Researcher: The target is a response regulatory domain-containing protein from Acidobacteriota.

Target sequence: MSTRPRRDRPLVLIVDDDLASRELLASYLEPEGYAVVIVSSGTAAIEEARRLLPDLVVTDVLMPGHGGLQTLFVLRNMPETSEIPAIVVSGISPRILDLMPAAAYLVKPVERQKFVETVLNCLNFPSAKKPDRLPH

Starting binder: SKEDLKALKKLLKFAKELDEDAAKIIKRLKKSGDAHSPSTKREIANLKKTRKGLQKLIKKLEKEIKKLEAE

The two are predicted to dock like this:
């Protein structure tokens, strides 16, 4: 049973083991009206993504324990989560980052405006009109 | 750069370890008492697909590492 929940605010799952980094990214998103869930491991990310079916995942592929890369590849290959877009953030060159199967790539340190714009683009792509705020 | 090479090698290590973990899980599932059940067959198929993606990434990373080491 993998029906995505309807929600007024898009839900973003942030996967990063670095407290300062994930709190910074959350601080960029919450004023923009997004709901944010933060996890610090790949195992937690997979569990929460399956449970919550977020609208977007933001993950660091270089976090210890392989969790960022694990998150990206596992969610891509599970039917209930395979359509959830992912943004990869990392301290490596953008040229290398686009080897990852993600919707967008950002280099740390991540600037607020660039991050917010990237998140908005990923949530609105394709540019079809957003569903109305429903339930009925 | 030197930082790029270090990051690529770390990603390569991660990708290889994940691929090996998937292989071990597939082997265990094939030996299990419910190896022929639809749910177990589906889990094995998903793991094989994950492995194919990881193996493709591993090849790309090895190519990029080789390029940077030649510079």
């Amino acid at each position: 049973m993998s029906t995505r929940p309807r929600r007024d605010r898009p839900l973003v799952l942030i996967v990063d083991d670095d407290l300062a980094s994930r709190e910074l990214l959350a601080s960029y998103l919450e004023p923009e009206g997004y709901a944010v869930v933060i996890v610090s491991s790949g195992t937690a990310a997979i569990e929460e993504a399956r449970r919550l079916l977020p609208d977007l995942v933001v993950t660091d592929v270089l976090m210890p324990g392989h969790g960022g890369l694990q998150t990206l590849f596992v969610l891509r290959n599970m039917p209930e989560t395979s359509e959830i877009p992912a943004i990869v953030v990392s301290g490596i060159s953008p040229r290398i980052l686009d080897l990852m199967p993600a919707a967008a790539y950002l280099v740390k340190p991540v600037e607020r405006q660039k991050f917010v714009e990237t998140v908005l683009n990923c949530l609105n792509f394709p540019s079809a009109k957003k569903p109305d705020r429903l339930p009925h | 750069s030197k930082e790029d090479l270090k990051a690529l090698k770390k990603l390569l290590k991660f990708a290889k370890e994940l691929d090996e973990d998937a292989a071990k899980i597939i082997k265990r599932l094939k030996k299990s008492g419910d190896a022929h059940s639809p749910s177990t067959k589906r889990e094995i198929a998903n793991l094989k697909k994950t492995r194919k993606g990881l193996q493709k990434l591993i090849k790309k990373l090895e190519k990029e590492i080789k390029k940077l080491e030649a510079e």

Modeller: Every structure and binding effect here is a computer prediction, not a measurement.

Researcher: The first mutant is A7→H, in the binder's first helix, where alanine rests against target I92.

Modeller: Predicted binding is about the same, so the start remains the running best. Histidine reaches target L62 as well as I92, with no evident gain.

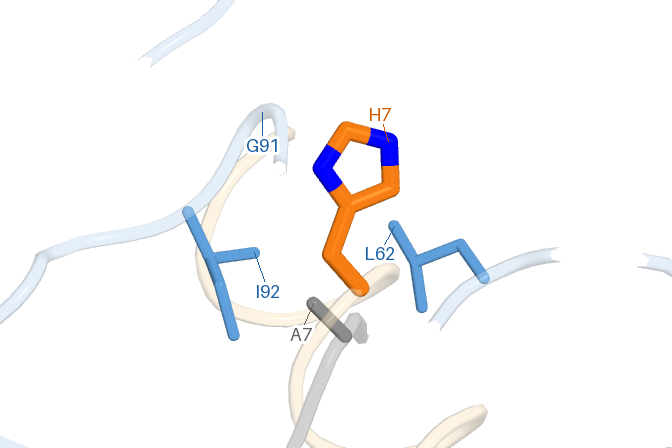
A7→H near target L62, G91 and I92, with the old side chain gray, the new one orange and target residues blue. Here and below, any dashes link polar atoms that lie close in one sampled model; only those that persist from model to model count as bonds in the text.

Researcher: What about F14→D with G53→D? F14 lies against target L62 and H66, while G53, in the second helix, grazes target F73.

Modeller: The modelled interface improves, and both mutations carry forward. D14 makes only light contacts, but D53 meets F73 and hydrogen-bonds to target N77. Binder K10 also gains a hydrogen bond to the target M63 backbone. The new polar bonds may help, though this mutant cannot separate the two mutations.

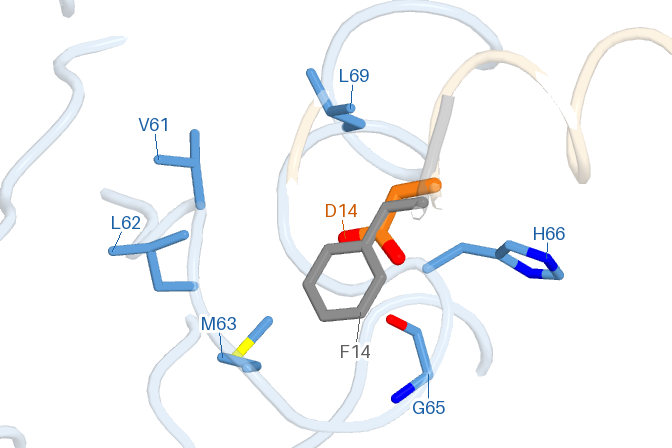
F14→D beside target V61, L62, M63, G65, H66 and L69.

Researcher: L68→V shortens a second-helix residue that has no steady target contact.

Modeller: It is predicted to boost binding and joins the running best. Valine only brushes target R95, but binder E71 now forms a salt bridge with that arginine, and binder K60 engages target L134. The benefit is probably indirect.

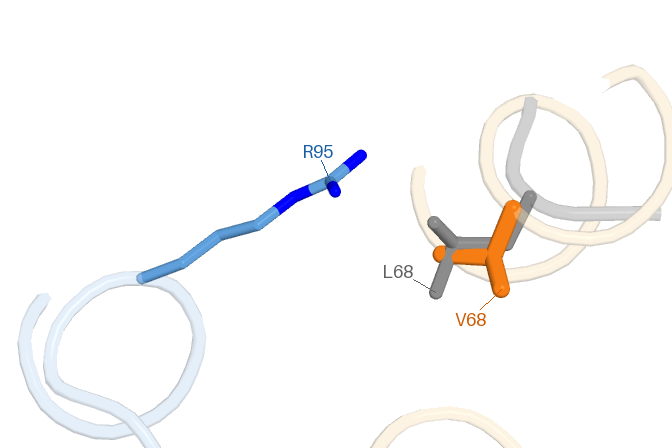
L68→V beside target R95.

Researcher: Nearby, binder E64 lies against target R95 and forms a salt bridge with it. How does E64→D fare?

Modeller: It is a far poorer predicted binder, with no reliable bound arrangement. Aspartate keeps the charge but is one carbon shorter, so reach probably matters.

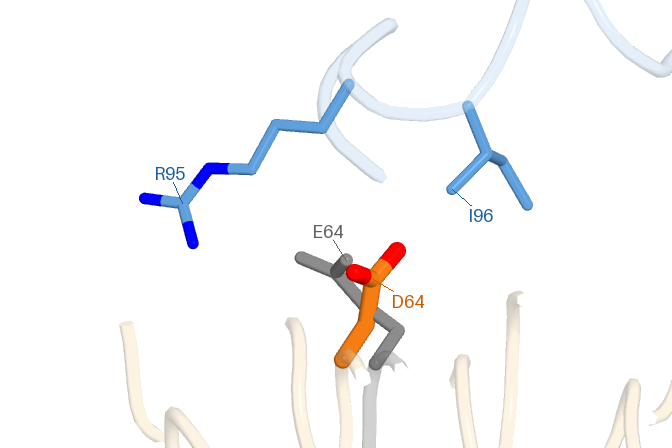
E64→D near target R95 and I96.

Researcher: K67→E reverses the charge of a binder residue that just skims target R95.

Modeller: This is expected to reduce affinity sharply. E67 finds no steady partner, binder D4 loses target S93 and I96, and binder D14 loses target H66. An acid near arginine sounds attractive, but it may repel the binder's own E64 and E71. The contacts don't settle the cause.

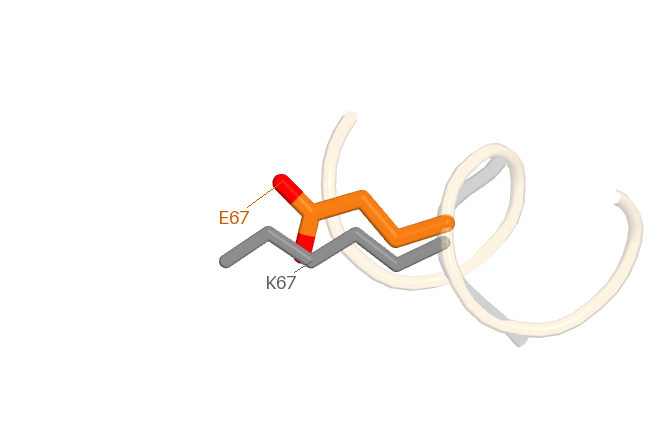
K67→E, with the old binder laid onto the new pose and no target residue close enough to draw.

Researcher: And E71→D, in the binder's tail, where glutamate pairs with target R95?

Modeller: The mutant is predicted to bind more weakly. The salt bridge disappears, as do the links from binder D4 to target S93 and binder K60 to target L134. Again, aspartate seems too short.

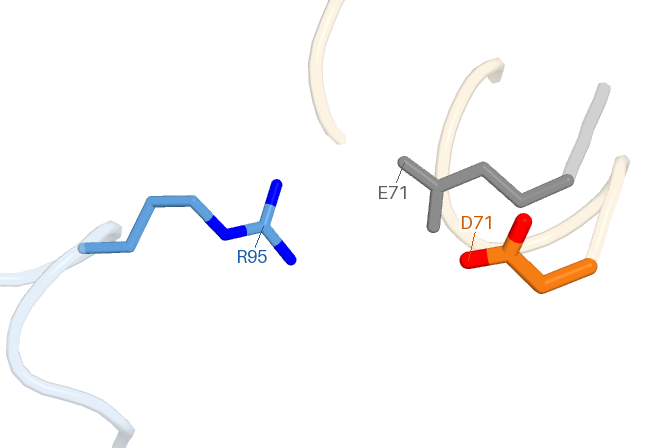
E71→D beside target R95.

Researcher: Next is D4→H with L57→Y. D4 hydrogen-bonds to target S93 and touches I96; L57 sits among target L69, F73, L99 and M100.

Modeller: The modelled interface deteriorates severely, leaving no trustworthy pose. Histidine may disrupt the S93 bond, or tyrosine may bury its hydroxyl among nonpolar side chains. Either mutation, or both, could be responsible.

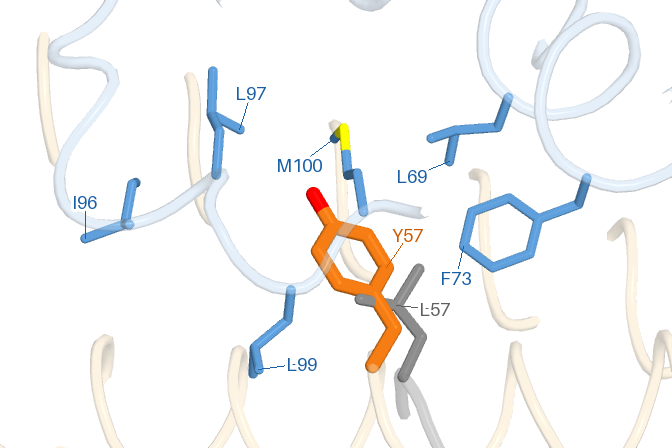
L57→Y among target L69, F73, I96, L97, L99 and M100.

Researcher: L11→F enlarges a first-helix residue nestled against target V61, L62 and L69.

Modeller: That is predicted to diminish binding greatly. The ring adds target I92, I96 and M100 to its neighbours, yet binder D4 loses its bond to S93, binder L57 loses M100, and binder K60 loses target L134. The extra bulk probably pushes the binder out of position.

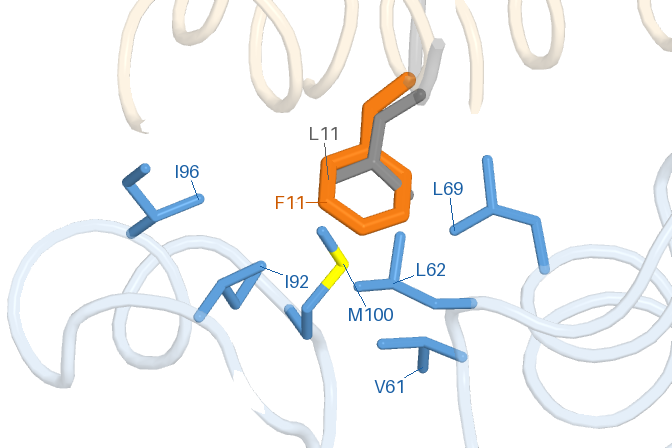
L11→F among target V61, L62, L69, I92, I96 and M100.

Researcher: What does K49→G do? That second-helix lysine leans on target N77.

Modeller: It is expected to enhance affinity, so the running best takes the glycine. G49 hardly reaches N77, but binder N46 now contacts target M78. Removing the long side chain may let this stretch settle closer.

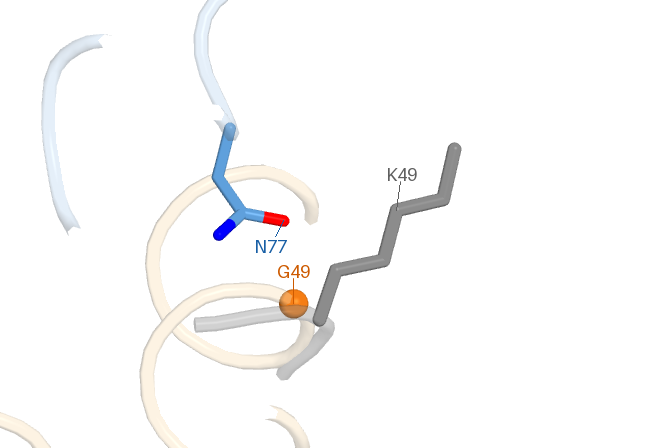
K49→G beside target N77.

Researcher: L57→F puts a ring where the binder's leucine meets target L69, F73, L99 and M100.

Modeller: This is a better predicted binder, and F57 stays. It keeps the same partners, while binder L11 gains M100 and binder K10 loses target L62. Phenylalanine probably fills this hydrophobic patch more fully. Ring size alone thus seems unlikely to explain the earlier tyrosine mutant, though that also changed D4.

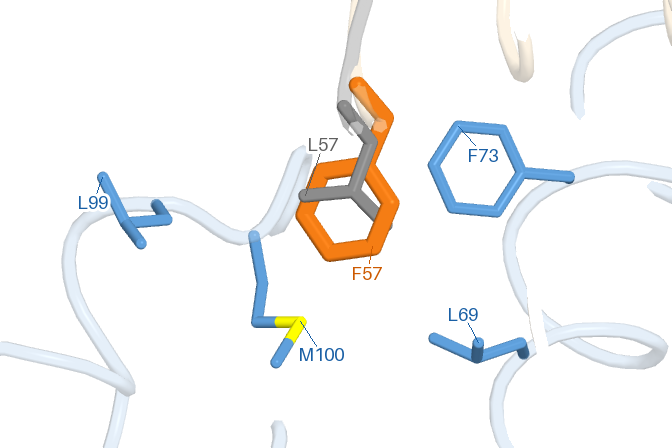
L57→F among target L69, F73, L99 and M100.

Researcher: D21→E lengthens a first-helix acid that hydrogen-bonds to target H66.

Modeller: Expected affinity hardly moves, and D21 remains. Glutamate loses the bond and only skims H66, while binder K10 regains target L62. Either that compensates, or the bond contributes little.

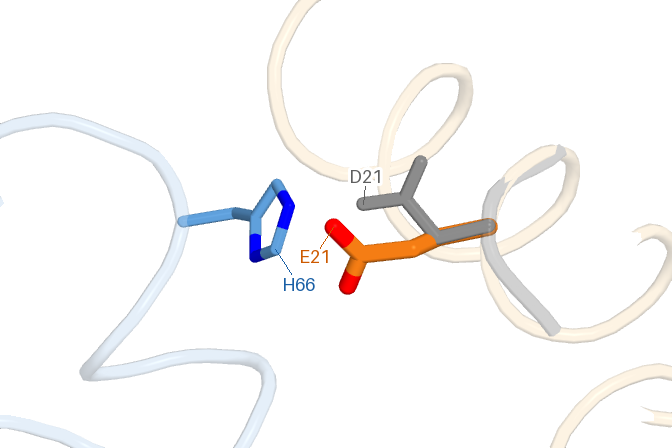
D21→E beside target H66.

Researcher: Now L18→N together with E71→D. Binder L18 covers target H66, L69 and Q70, and E71 pairs with target R95.

Modeller: Together they are predicted to diminish binding. N18 hydrogen-bonds to the H66 backbone but gives up L69. D71 loses R95, and binder D4 trades its bond to target S93 for a salt bridge with that arginine. E71→D was unfavorable alone, so the asparagine's own effect is unclear.

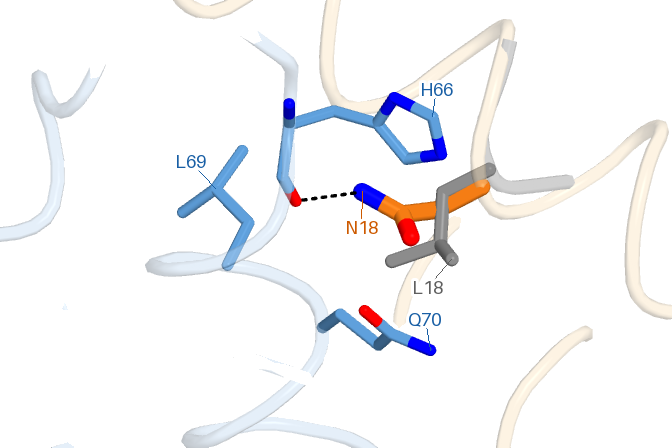
L18→N beside target H66, L69 and Q70.

Researcher: How about D14→S, where the binder's aspartate rests on target H66?

Modeller: The modelled interface holds about level, and the running best keeps D14. Serine touches H66 too, suggesting that the negative charge is dispensable.

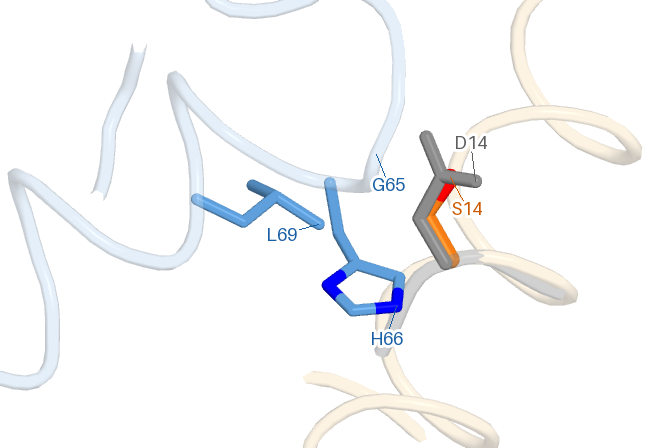
D14→S near target G65, H66 and L69.

Researcher: A7→H comes up again. In the running best, this alanine only lightly touches target I92 and I96.

Modeller: This time the mutant is predicted to bind more tightly, and H7 is kept. It lies against target L62 and I92, as before. The intervening mutations may have loosened alanine's fit, leaving a gap for histidine to fill.

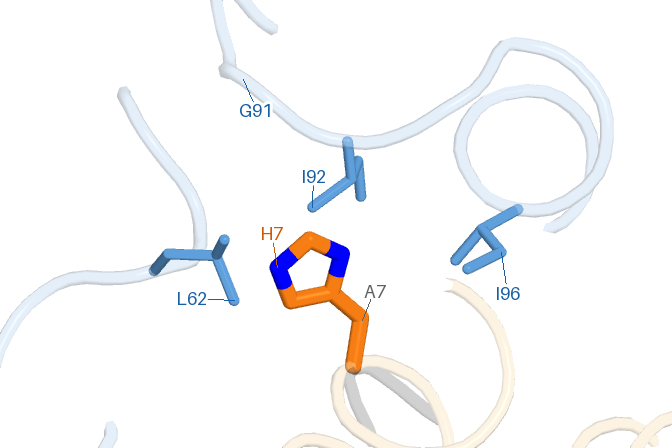
A7→H near target L62, G91, I92 and I96.

Researcher: I25→E adds a charge at a first-helix position with no lasting target contact.

Modeller: Predicted binding is essentially unchanged, so I25 stays. Glutamate makes no steady contact either, which probably explains the indifference.

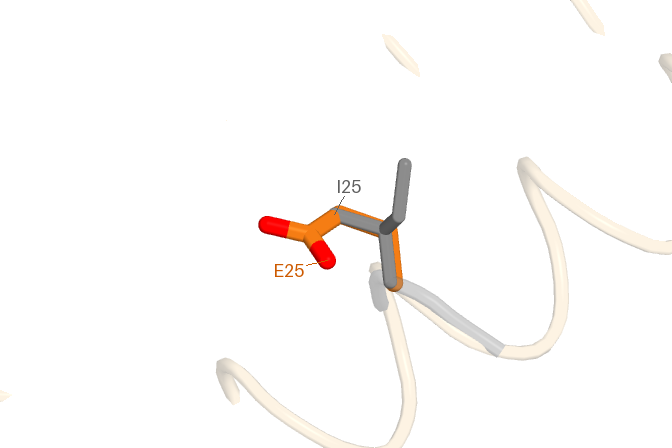
I25→E, with no target residue close enough to draw.

Researcher: D53→G restores the starting glycine. The aspartate touches target F73, forms a salt bridge with R76 and hydrogen-bonds to N77.

Modeller: The modelled interface deteriorates. Glycine retains only a faint contact with F73, while binder T50 loses N77 and binder D21 loses its bond to target H66. This isolates position 53 and suggests that the aspartate's polar links do help.

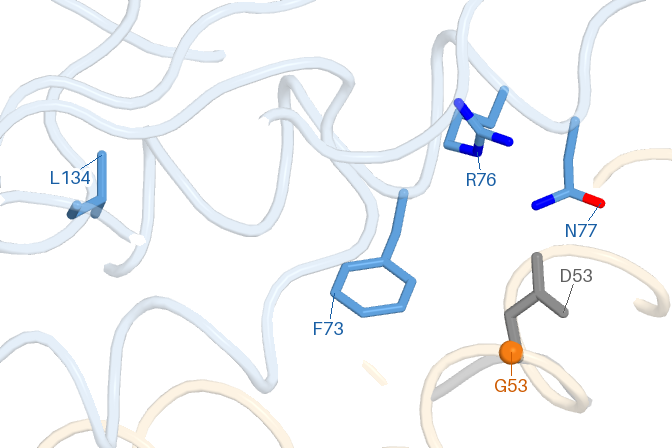
D53→G near target F73, R76, N77 and L134.

Researcher: And L8→W, where a first-helix leucine sits against target I96?

Modeller: It is predicted to bind much more weakly. Tryptophan reaches target R95 as well as I96, but binder residues D4, H7 and N46 lose target I96, I92 and M78, respectively. As at position 11, a bulky ring appears to displace other contacts.

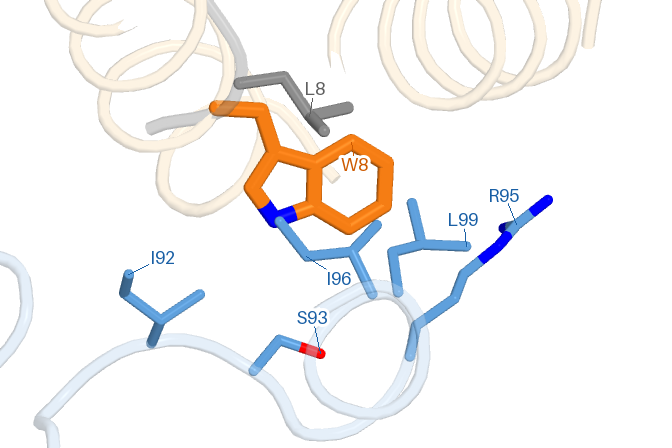
L8→W near target I92, S93, R95, I96 and L99.

Researcher: Which design comes out best overall?

Modeller: The one carrying A7→H, F14→D, K49→G, G53→D, L57→F and L68→V. It is a far better predicted binder than the start, with a confidently modelled interface.

Final binder: SKEDLKHLKKLLKDAKELDEDAAKIIKRLKKSGDAHSPSTKREIANLKGTRKDLQKFIKKLEKEIKKVEAE

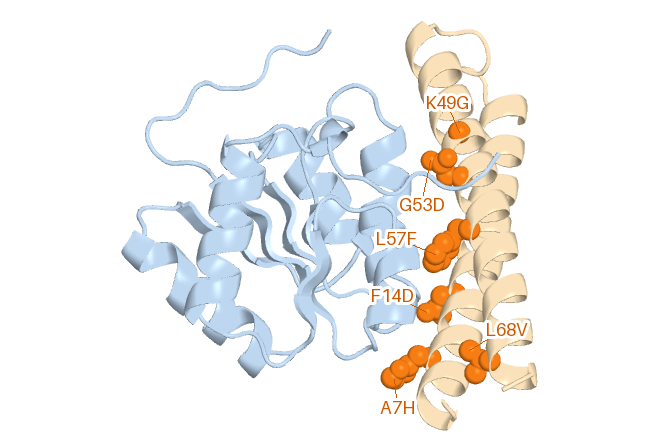
The final complex, with the target pale blue, the binder pale orange and side chains that differ from the start as orange spheres.

Researcher: What does this target want from a binder?

Modeller: The predictions favor a closely fitted hydrophobic centre. Binder L8, L11, L18, L54 and F57 cover target L62, L69, F73, I96, L99 and M100, with binder H7 against L62 and I92. Position 57 benefits from phenylalanine, whereas 8 and 11 do better with leucine than with the large rings tried.

Around that centre, they favor well-placed acids: binder D53 for target R76 and N77, and full-length glutamates at binder 64 and 71 for target R95. Binder D4 hydrogen-bonds to target S93, though it was never changed alone. Glycine at binder 49 and valine at 68 seem to help indirectly, while 14, 21 and 25 tolerate the alternatives tried.

The predictions argue against shortening either glutamate, reversing the charge of binder K67, or combining D4→H with L57→Y. They also warn against adding contacts at one position when the cost is dislodging its neighbours.